The target was the surface-adhesin protein E-like domain-containing protein from Nitrospirota.

Target sequence: MLGNKPGLCLLVASLGMLHGVAWAEWMAIDAQFQSHPLQTAYIDPGTIRREGNLVVLSAVIDWKTMQGGRTPTRFYSTKMTKQFDCVEKRVRTLAATDYDHHMGTGEVIGGGVPASEGHWVTIAPGTLNQGLWETACRKG

Starting nanobody, numbered sequentially rather than by an antibody scheme: QVQLQESGGGLVQAGGSLRLSCAASGSLSRVYSMTWYRQAPGKQREWVATMLGNGGTYYASSVEGRFTLSRDNAKNTVYLQMNSLKPEDTAVYYCNLLNVFGEYWGQGTQVTVSS

Co-folded model of the target and the binder:
């Protein structure tokens, strides 16, 4: 009877090697768009989908401090699905979900986009959305 | 869209006080933060203070103990009470709002502290 076989450690390493792209997917947006000390924004390049001038992607805002109330209502990250219009330079948020752990992990605390979900917002210079748009639209 | 209107800037002697206001209107769902930045002539914009959606307040070390955030949720307005003002607090103060739709900036309000 073999209790703690090295195979458990190998399985963890094998899973890491097998799914390396998944846990390495988050890419920080350009530092010039990261001017707020309590948060960091990331994009998942593997989620980028292009249909003509429209691009959809997943992003996460990782909060350095607690958002929301005390447990169980506290959260530390917000994962968003955003759609960009690369010609009109506009963005809309299709979904947003708050997670109780960093980087869009753990349990869902809150979610949904309000009644005006999907309305287009102009992308202003120096903003978080410009940082996301640069990746989505190849700095067009 | 979100509109931000700053007010309350002006000229004040060192040691004095001012209260800045940032009134928000428009698509205000799921506000994550409202933040004050400032920019002095010839300098980079710097973070001053943030109020998170949960009401938590955070301050740059240069202003902590002198500046206080508060809000009026009925008016969608955040206030920055600035006490014990110093000449180095002279800057244009900008309000920033981050919500589920994006990041928004006001036009700024000038604060000038004379020695």
């Amino acid at each position: 009877m073999l209790g703690n076989k090295p195979g458990l450690c190998l399985l963890v390493a094998s899973l890491g090697m097998l799914h390396g792209v998944a846990w390495a997917e988050w890419m920080a947006i350009d530092a010039q768009f990261q001017s707020h000390p309590l948060q960091t924004a990331y994009i998942d390049p593997g989620t980028i989908r292009r249909e003509g001038n429209l691009v959809v992607l997943s992003a996460v805002i990782d909060w350095k401090t607690m958002q929301g109330g005390r447990t169980p209502t506290r959260f530390y990250s917000t994962k968003m699905t955003k759609q960009f219009d690369c010609v009109e330079k506009r963005v809309r948020t299709l979904a947003a979900t708050d997670y109780d752990h960093h980087m869009g992990t753990g349990e869902v605390i809150g979610g949904g986009v309000p009644a005006s979900e999907g309305h287009w917002v102009t992308i202003a210079p120096g903003t978080l959305n410009q940082g996301l748009w640069e990746t989505a639209c190849r700095k067009g | 869209q979100v509109q931000l209107q700053e007010s309350g800037g002006g000229l004040v002697q060192a040691g004095g006080s001012l209260r800045l206001s940032c009134a928000a209107s428009g698509s205000l769902s799921r506000v994550y933060s409202m933040t004050w930045y400032r920019q002095a002539p010839g300098k980079q914009r710097e973070w001053v203070a943030t109020m998170l959606g949960n009401g938590g307040t955070y301050y740059a070390s240069s202003v902590e103990g002198r500046f206080t955030l508060s809000r009026d949720n009925a008016k969608n307005t955040v206030y920055l009470q600035m006490n014990s003002l110093k000449p180095e607090d002279t800057a244009v103060y900008y309000c920033n709002l981050l919500n589920v739709f994006g990041e928004y900036w006001g036009q700024g309000t000038q604060v000038t502290v004379s020695s």

All structures and binding outcomes here were computed, and none was measured.

Per the model, V31A/L98F probably enhanced recognition of the target. In CDR3, L98 had touched only target W63, whereas F98 also reached Q39, I61, M80 and L128, suggesting that the ring filled a largely hydrophobic patch better. Position 31 in CDR1 made no stable contact either way, though the edits were not tested separately. This mutant became the current lead.

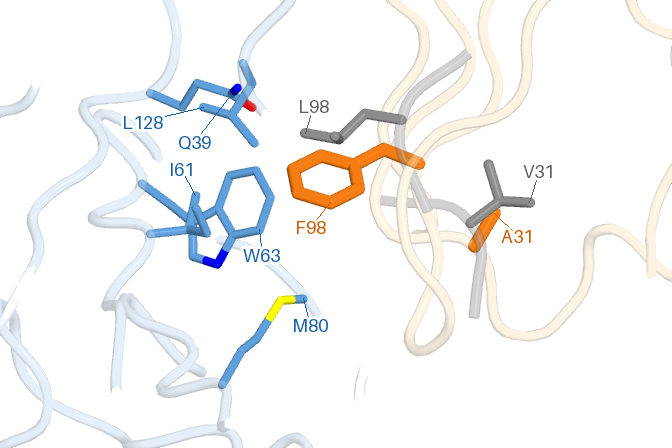
The V31A/L98F edits, with old side chains gray, new ones orange, and target Q39, I61, W63, M80 and L128 blue. Each close-up shows one of several predicted models, with close polar atoms joined by dashes; a bond that most other predictions lack is treated as absent in the text.

When F101Y/E103T was introduced, the predicted complex was much weaker, and the mutant was dropped. Within CDR3, Y101 still lay against target H119 but lost the backbone hydrogen bond to target T93. E103 had rested on target L128, while the shorter threonine only grazed N129.

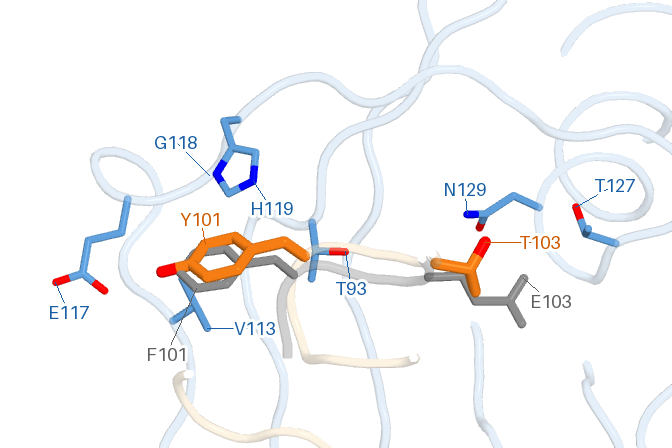
F101Y/E103T near target T93, H119, T127 and N129.

With Y32W/F98E in the current lead, predicted binding declined sharply. E98 hydrogen-bonded to target Q39 but gave up the ring's hydrophobic contacts, probably leaving a charge in unfriendly surroundings. In CDR1, W32 still met target W63 and M80 but lacked the hydrogen bonds Y32 had made to target Q67 and D98.

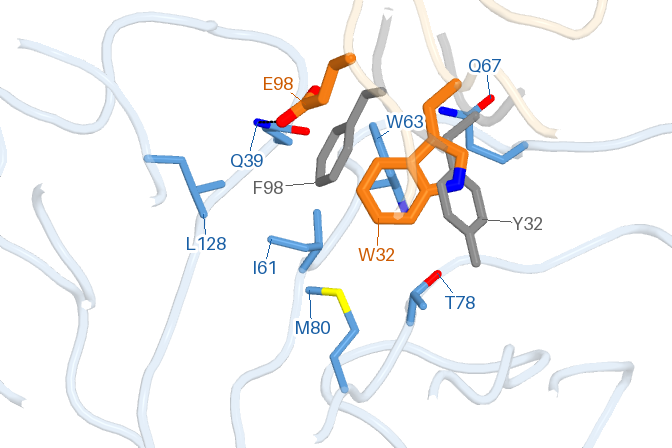
Y32W/F98E beside target Q39, I61, W63 and M80.

The model indicated that T35R/N99K probably impaired recognition severely. T35 in CDR1 had hydrogen-bonded to target H36. The much longer arginine still touched that histidine but bonded to target Q39 instead, and new hydrogen bonds from framework Y37 and W47 apparently did not compensate. In CDR3, N99 had only brushed target M80, and K99 found no stable partner.

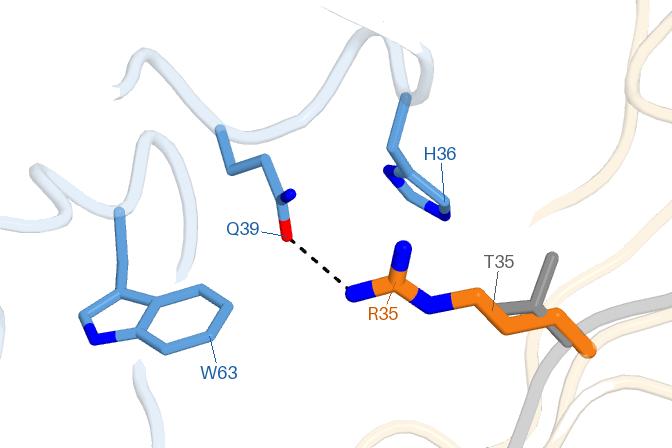
T35R with target H36, Q39 and W63.

When R30G/G56A was introduced, the modelled complex was tighter, and this mutant became the current lead. The contacts did not explain why. Neither position 30 in CDR1 nor 56 in CDR2 engaged the target steadily before or after, and binder Y58 even lost a hydrogen bond to target T65.

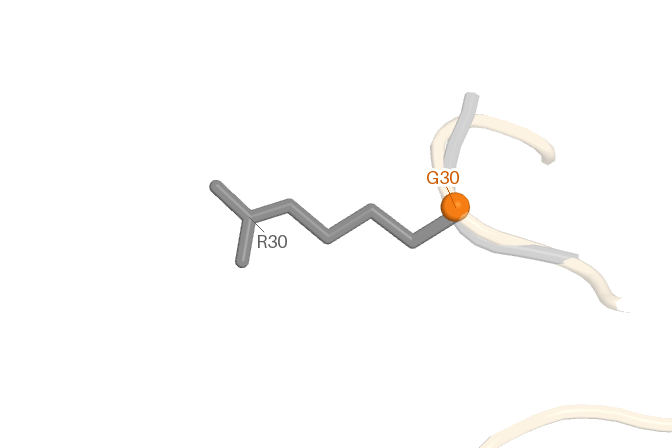
R30G, with no target residue near enough to draw.

Adding Y32H/N54R/F101N to the current lead made predicted binding fall steeply. Y32 had lain across target W63, F75 and M80, N54 in CDR2 had bonded to the target backbone at M66 and G68, and F101 had contacted target P114, G118 and H119. The mutant could not be placed reliably, so its contacts were unknown, but disturbing all three loops together may have been too much.

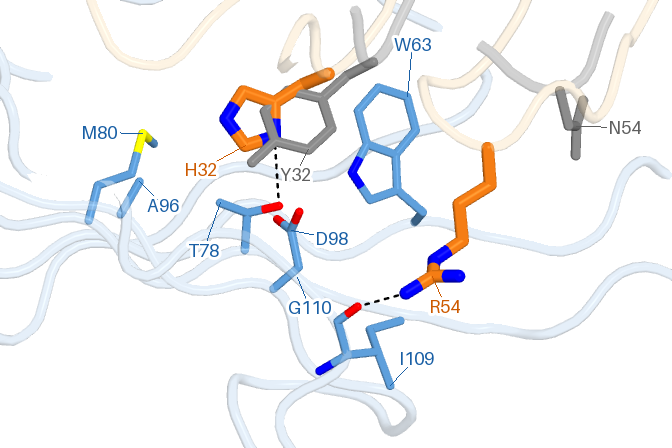
Y32H/N54R, shown with target W63, T78, M80 and D98.

Per the model, L52M/N54T probably left recognition intact, and the current lead was kept. L52 in CDR2 had only skimmed the target, whereas methionine settled against target L38 and Q67. T54 also met Q67 but lost the asparagine's hydrogen bonds to the target backbone. Better packing may have offset that loss.

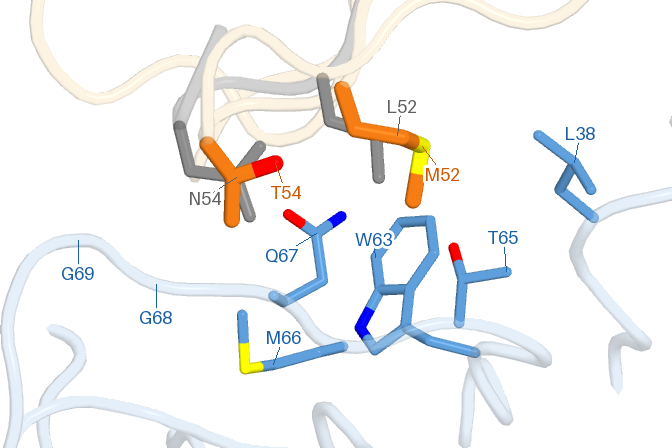
L52M/N54T alongside target L38, M66, Q67 and G68.

With T50I/L52V, the computed complex was far weaker. T50 in CDR2 had hydrogen-bonded to target H36. Isoleucine made nonpolar contact with target H36, P37 and L38 but had no hydroxyl to keep that bond, a plausible cost. V52, like the leucine before it, hardly reached the target.

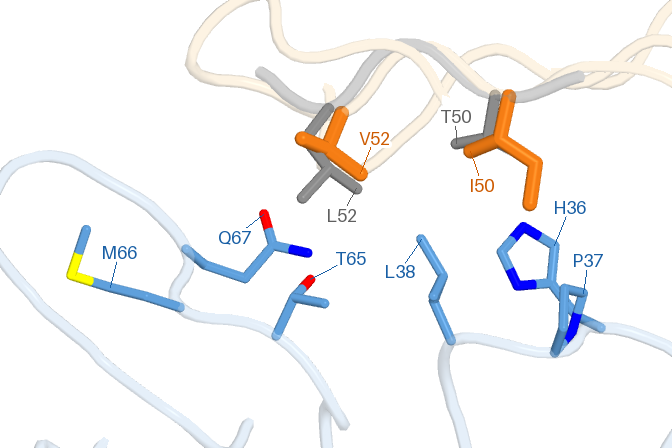
T50I/L52V near target H36, P37, L38 and Q67.

When T50L/L52K went into the current lead, predicted binding declined heavily. K52 gained hydrogen bonds to target T65 and the M66 backbone, but L50 could not bond to target H36, and binder T35 lost hold of that histidine too. A new bond from binder S33 to H36 did not rescue the mutant, which suggested that the two threonines suited it better.

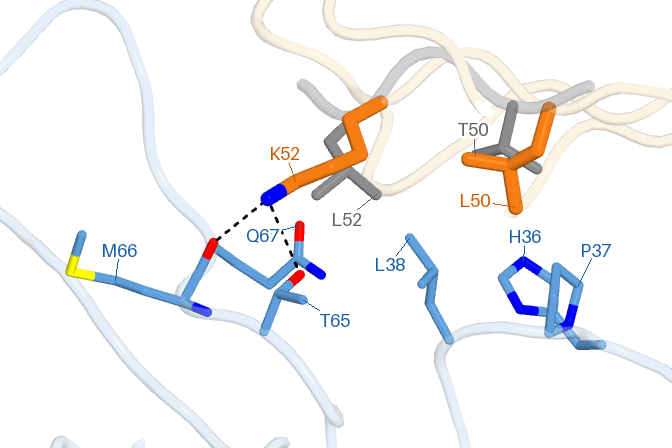
T50L/L52K with target H36, L38, T65 and M66.

According to the model, L52F/G53S/G102A probably enhanced recognition, and it became the current lead. Where leucine had made only glancing contact, F52 packed against target L38, W63 and Q67. S53 had no stable contact and A102 only marginal ones, much like the glycines they replaced. Elsewhere, the backbone of binder V100 gained hydrogen bonds to target K82 and T93, while binder Y32 let go of target Q67 and F75. The new ring was an attractive explanation, but a shift in CDR3 could also have contributed.

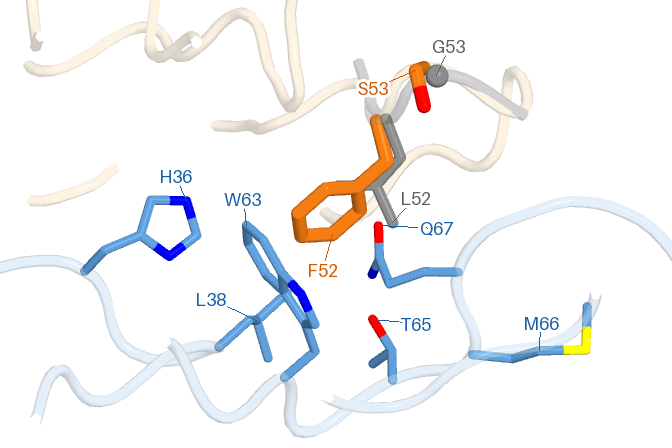
L52F/G53S beside target L38, W63 and Q67.

When Y32K/F52W/Y104T was introduced, the predicted complex was much weaker. K32 formed a salt bridge with target D98 but lost the tyrosine's contact with target M80. W52 kept target L38 and W63, yet nearby binder N54 lost both bonds to the target backbone, perhaps because the larger ring displaced CDR2. T104 in CDR3 gave up only a faint contact with target V121.

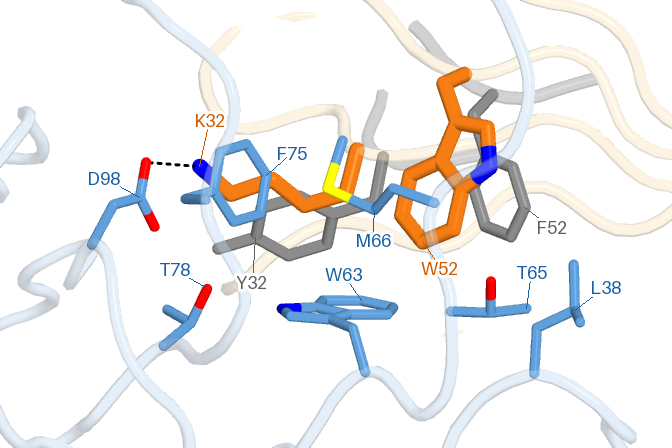
Y32K/F52W among target L38, W63, M66, F75 and D98.

With Y32L/F52M in the current lead, modelled binding dropped markedly. L32 scarcely reached the target where tyrosine had rested on W63 and M80, and M52 held target W63 but not L38 or Q67. These aliphatic side chains seemed unable to cover the surface as the two rings had.

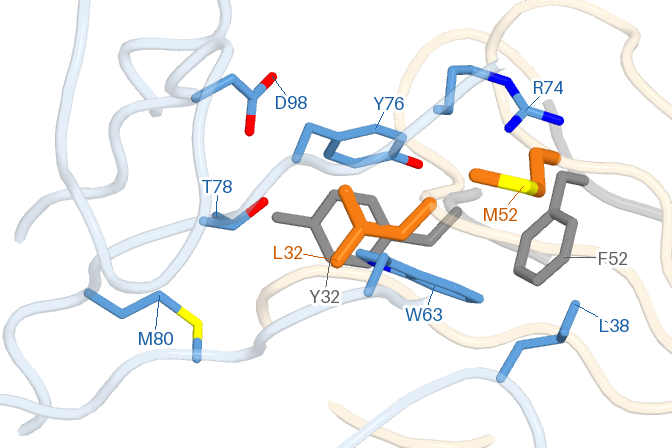
Y32L/F52M near target L38, W63 and M80.

Per the model, T35N/F101Y probably left recognition unchanged, and it was not carried forward. N35 preserved the hydrogen bond to target H36. Y101 kept the phenylalanine's packing on target H119 and its backbone bonds to target K82 and N129. This cast suspicion on E103T in the earlier F101Y/E103T mutant, although the surrounding sequence had since changed.

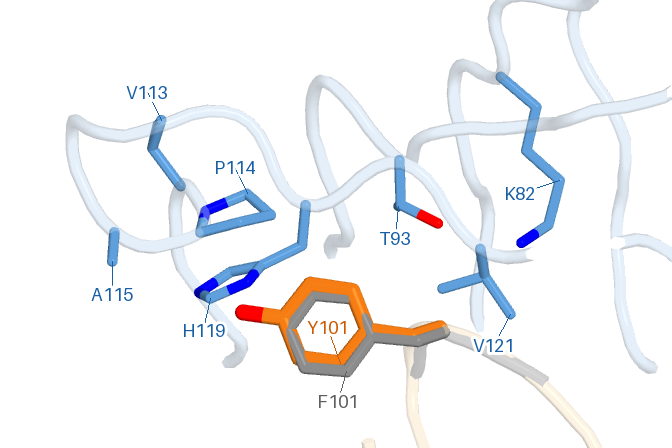
F101Y with target K82, T93 and H119.

When F52Q/A102G was introduced, the computed complex was far weaker. Q52 traded the ring's packing for hydrogen bonds to target T65 and the M66 backbone. G102 made only slight contact, as alanine had, but binder V100 and F101 lost their backbone bonds to target K82. Either the missing ring or a more flexible CDR3 could have been responsible.

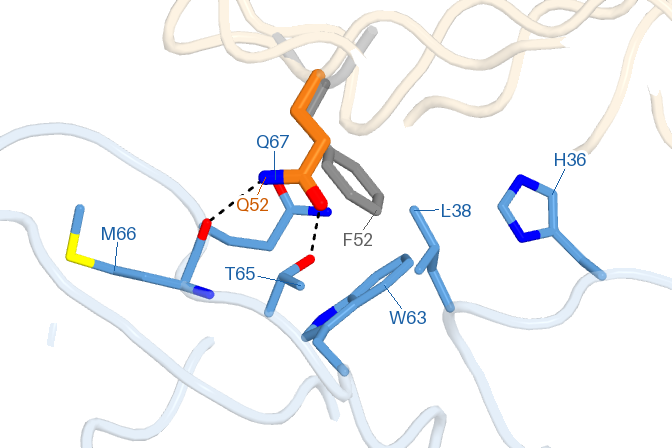
F52Q beside target L38, W63, T65 and M66.

Introducing T50Y/V100T/F101N into the current lead made predicted binding decline severely. The edits replaced the threonine bonded to target H36, the valine resting on target T93 and the ring against target H119. No reliable arrangement of the complex emerged, so the loss could not be traced to any one of them.

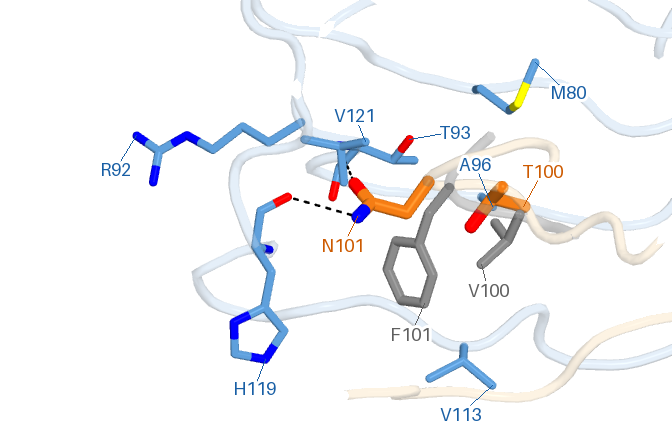
V100T/F101N, shown with target T93, A96 and H119.

The best design carried R30G/V31A/L52F/G53S/G56A/L98F/G102A and was predicted to bind far better than the starting nanobody, with a confidently modelled interface.

Final sequence: QVQLQESGGGLVQAGGSLRLSCAASGSLSGAYSMTWYRQAPGKQREWVATMFSNGATYYASSVEGRFTLSRDNAKNTVYLQMNSLKPEDTAVYYCNLFNVFAEYWGQGTQVTVSS

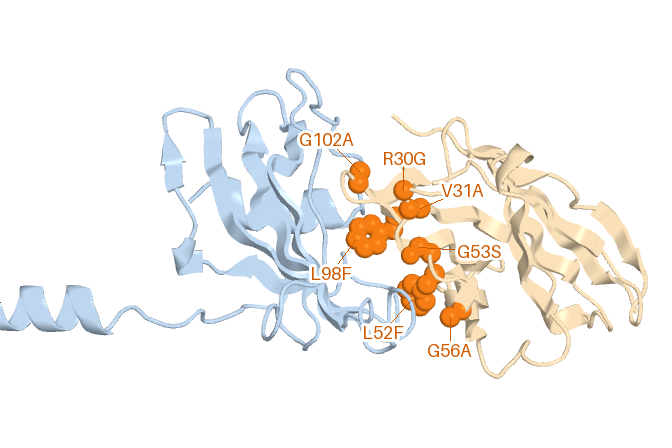
The whole final complex, with the target pale blue, the binder pale orange and side chains that differ from the start as orange spheres.

Overall, the predictions favored aromatic side chains around target W63: binder Y32 reaching toward M80, F52 toward L38 and Q67, and F98 toward Q39, I61 and L128. They also favored small hydrogen-bonding partners for target H36, with threonine at binder position 50 and threonine or asparagine at 35. In CDR3, the preferred arrangement had the V100 and F101 backbone bonded to target K82, T93 and N129, phenylalanine or tyrosine at 101 against target H119, and E103 against target L128. Binder Y37, W47, N54 and Y58 completed the interface.

The predictions disfavored mutants that put a charge at binder position 98, arginine at 35 or larger side chains at 50, or that replaced Y32 or removed the rings of F52 or F101. New hydrogen bonds or a salt bridge did not rescue mutants that had lost aromatic packing. Because every mutant combined edits, these preferences for individual positions remained inferences.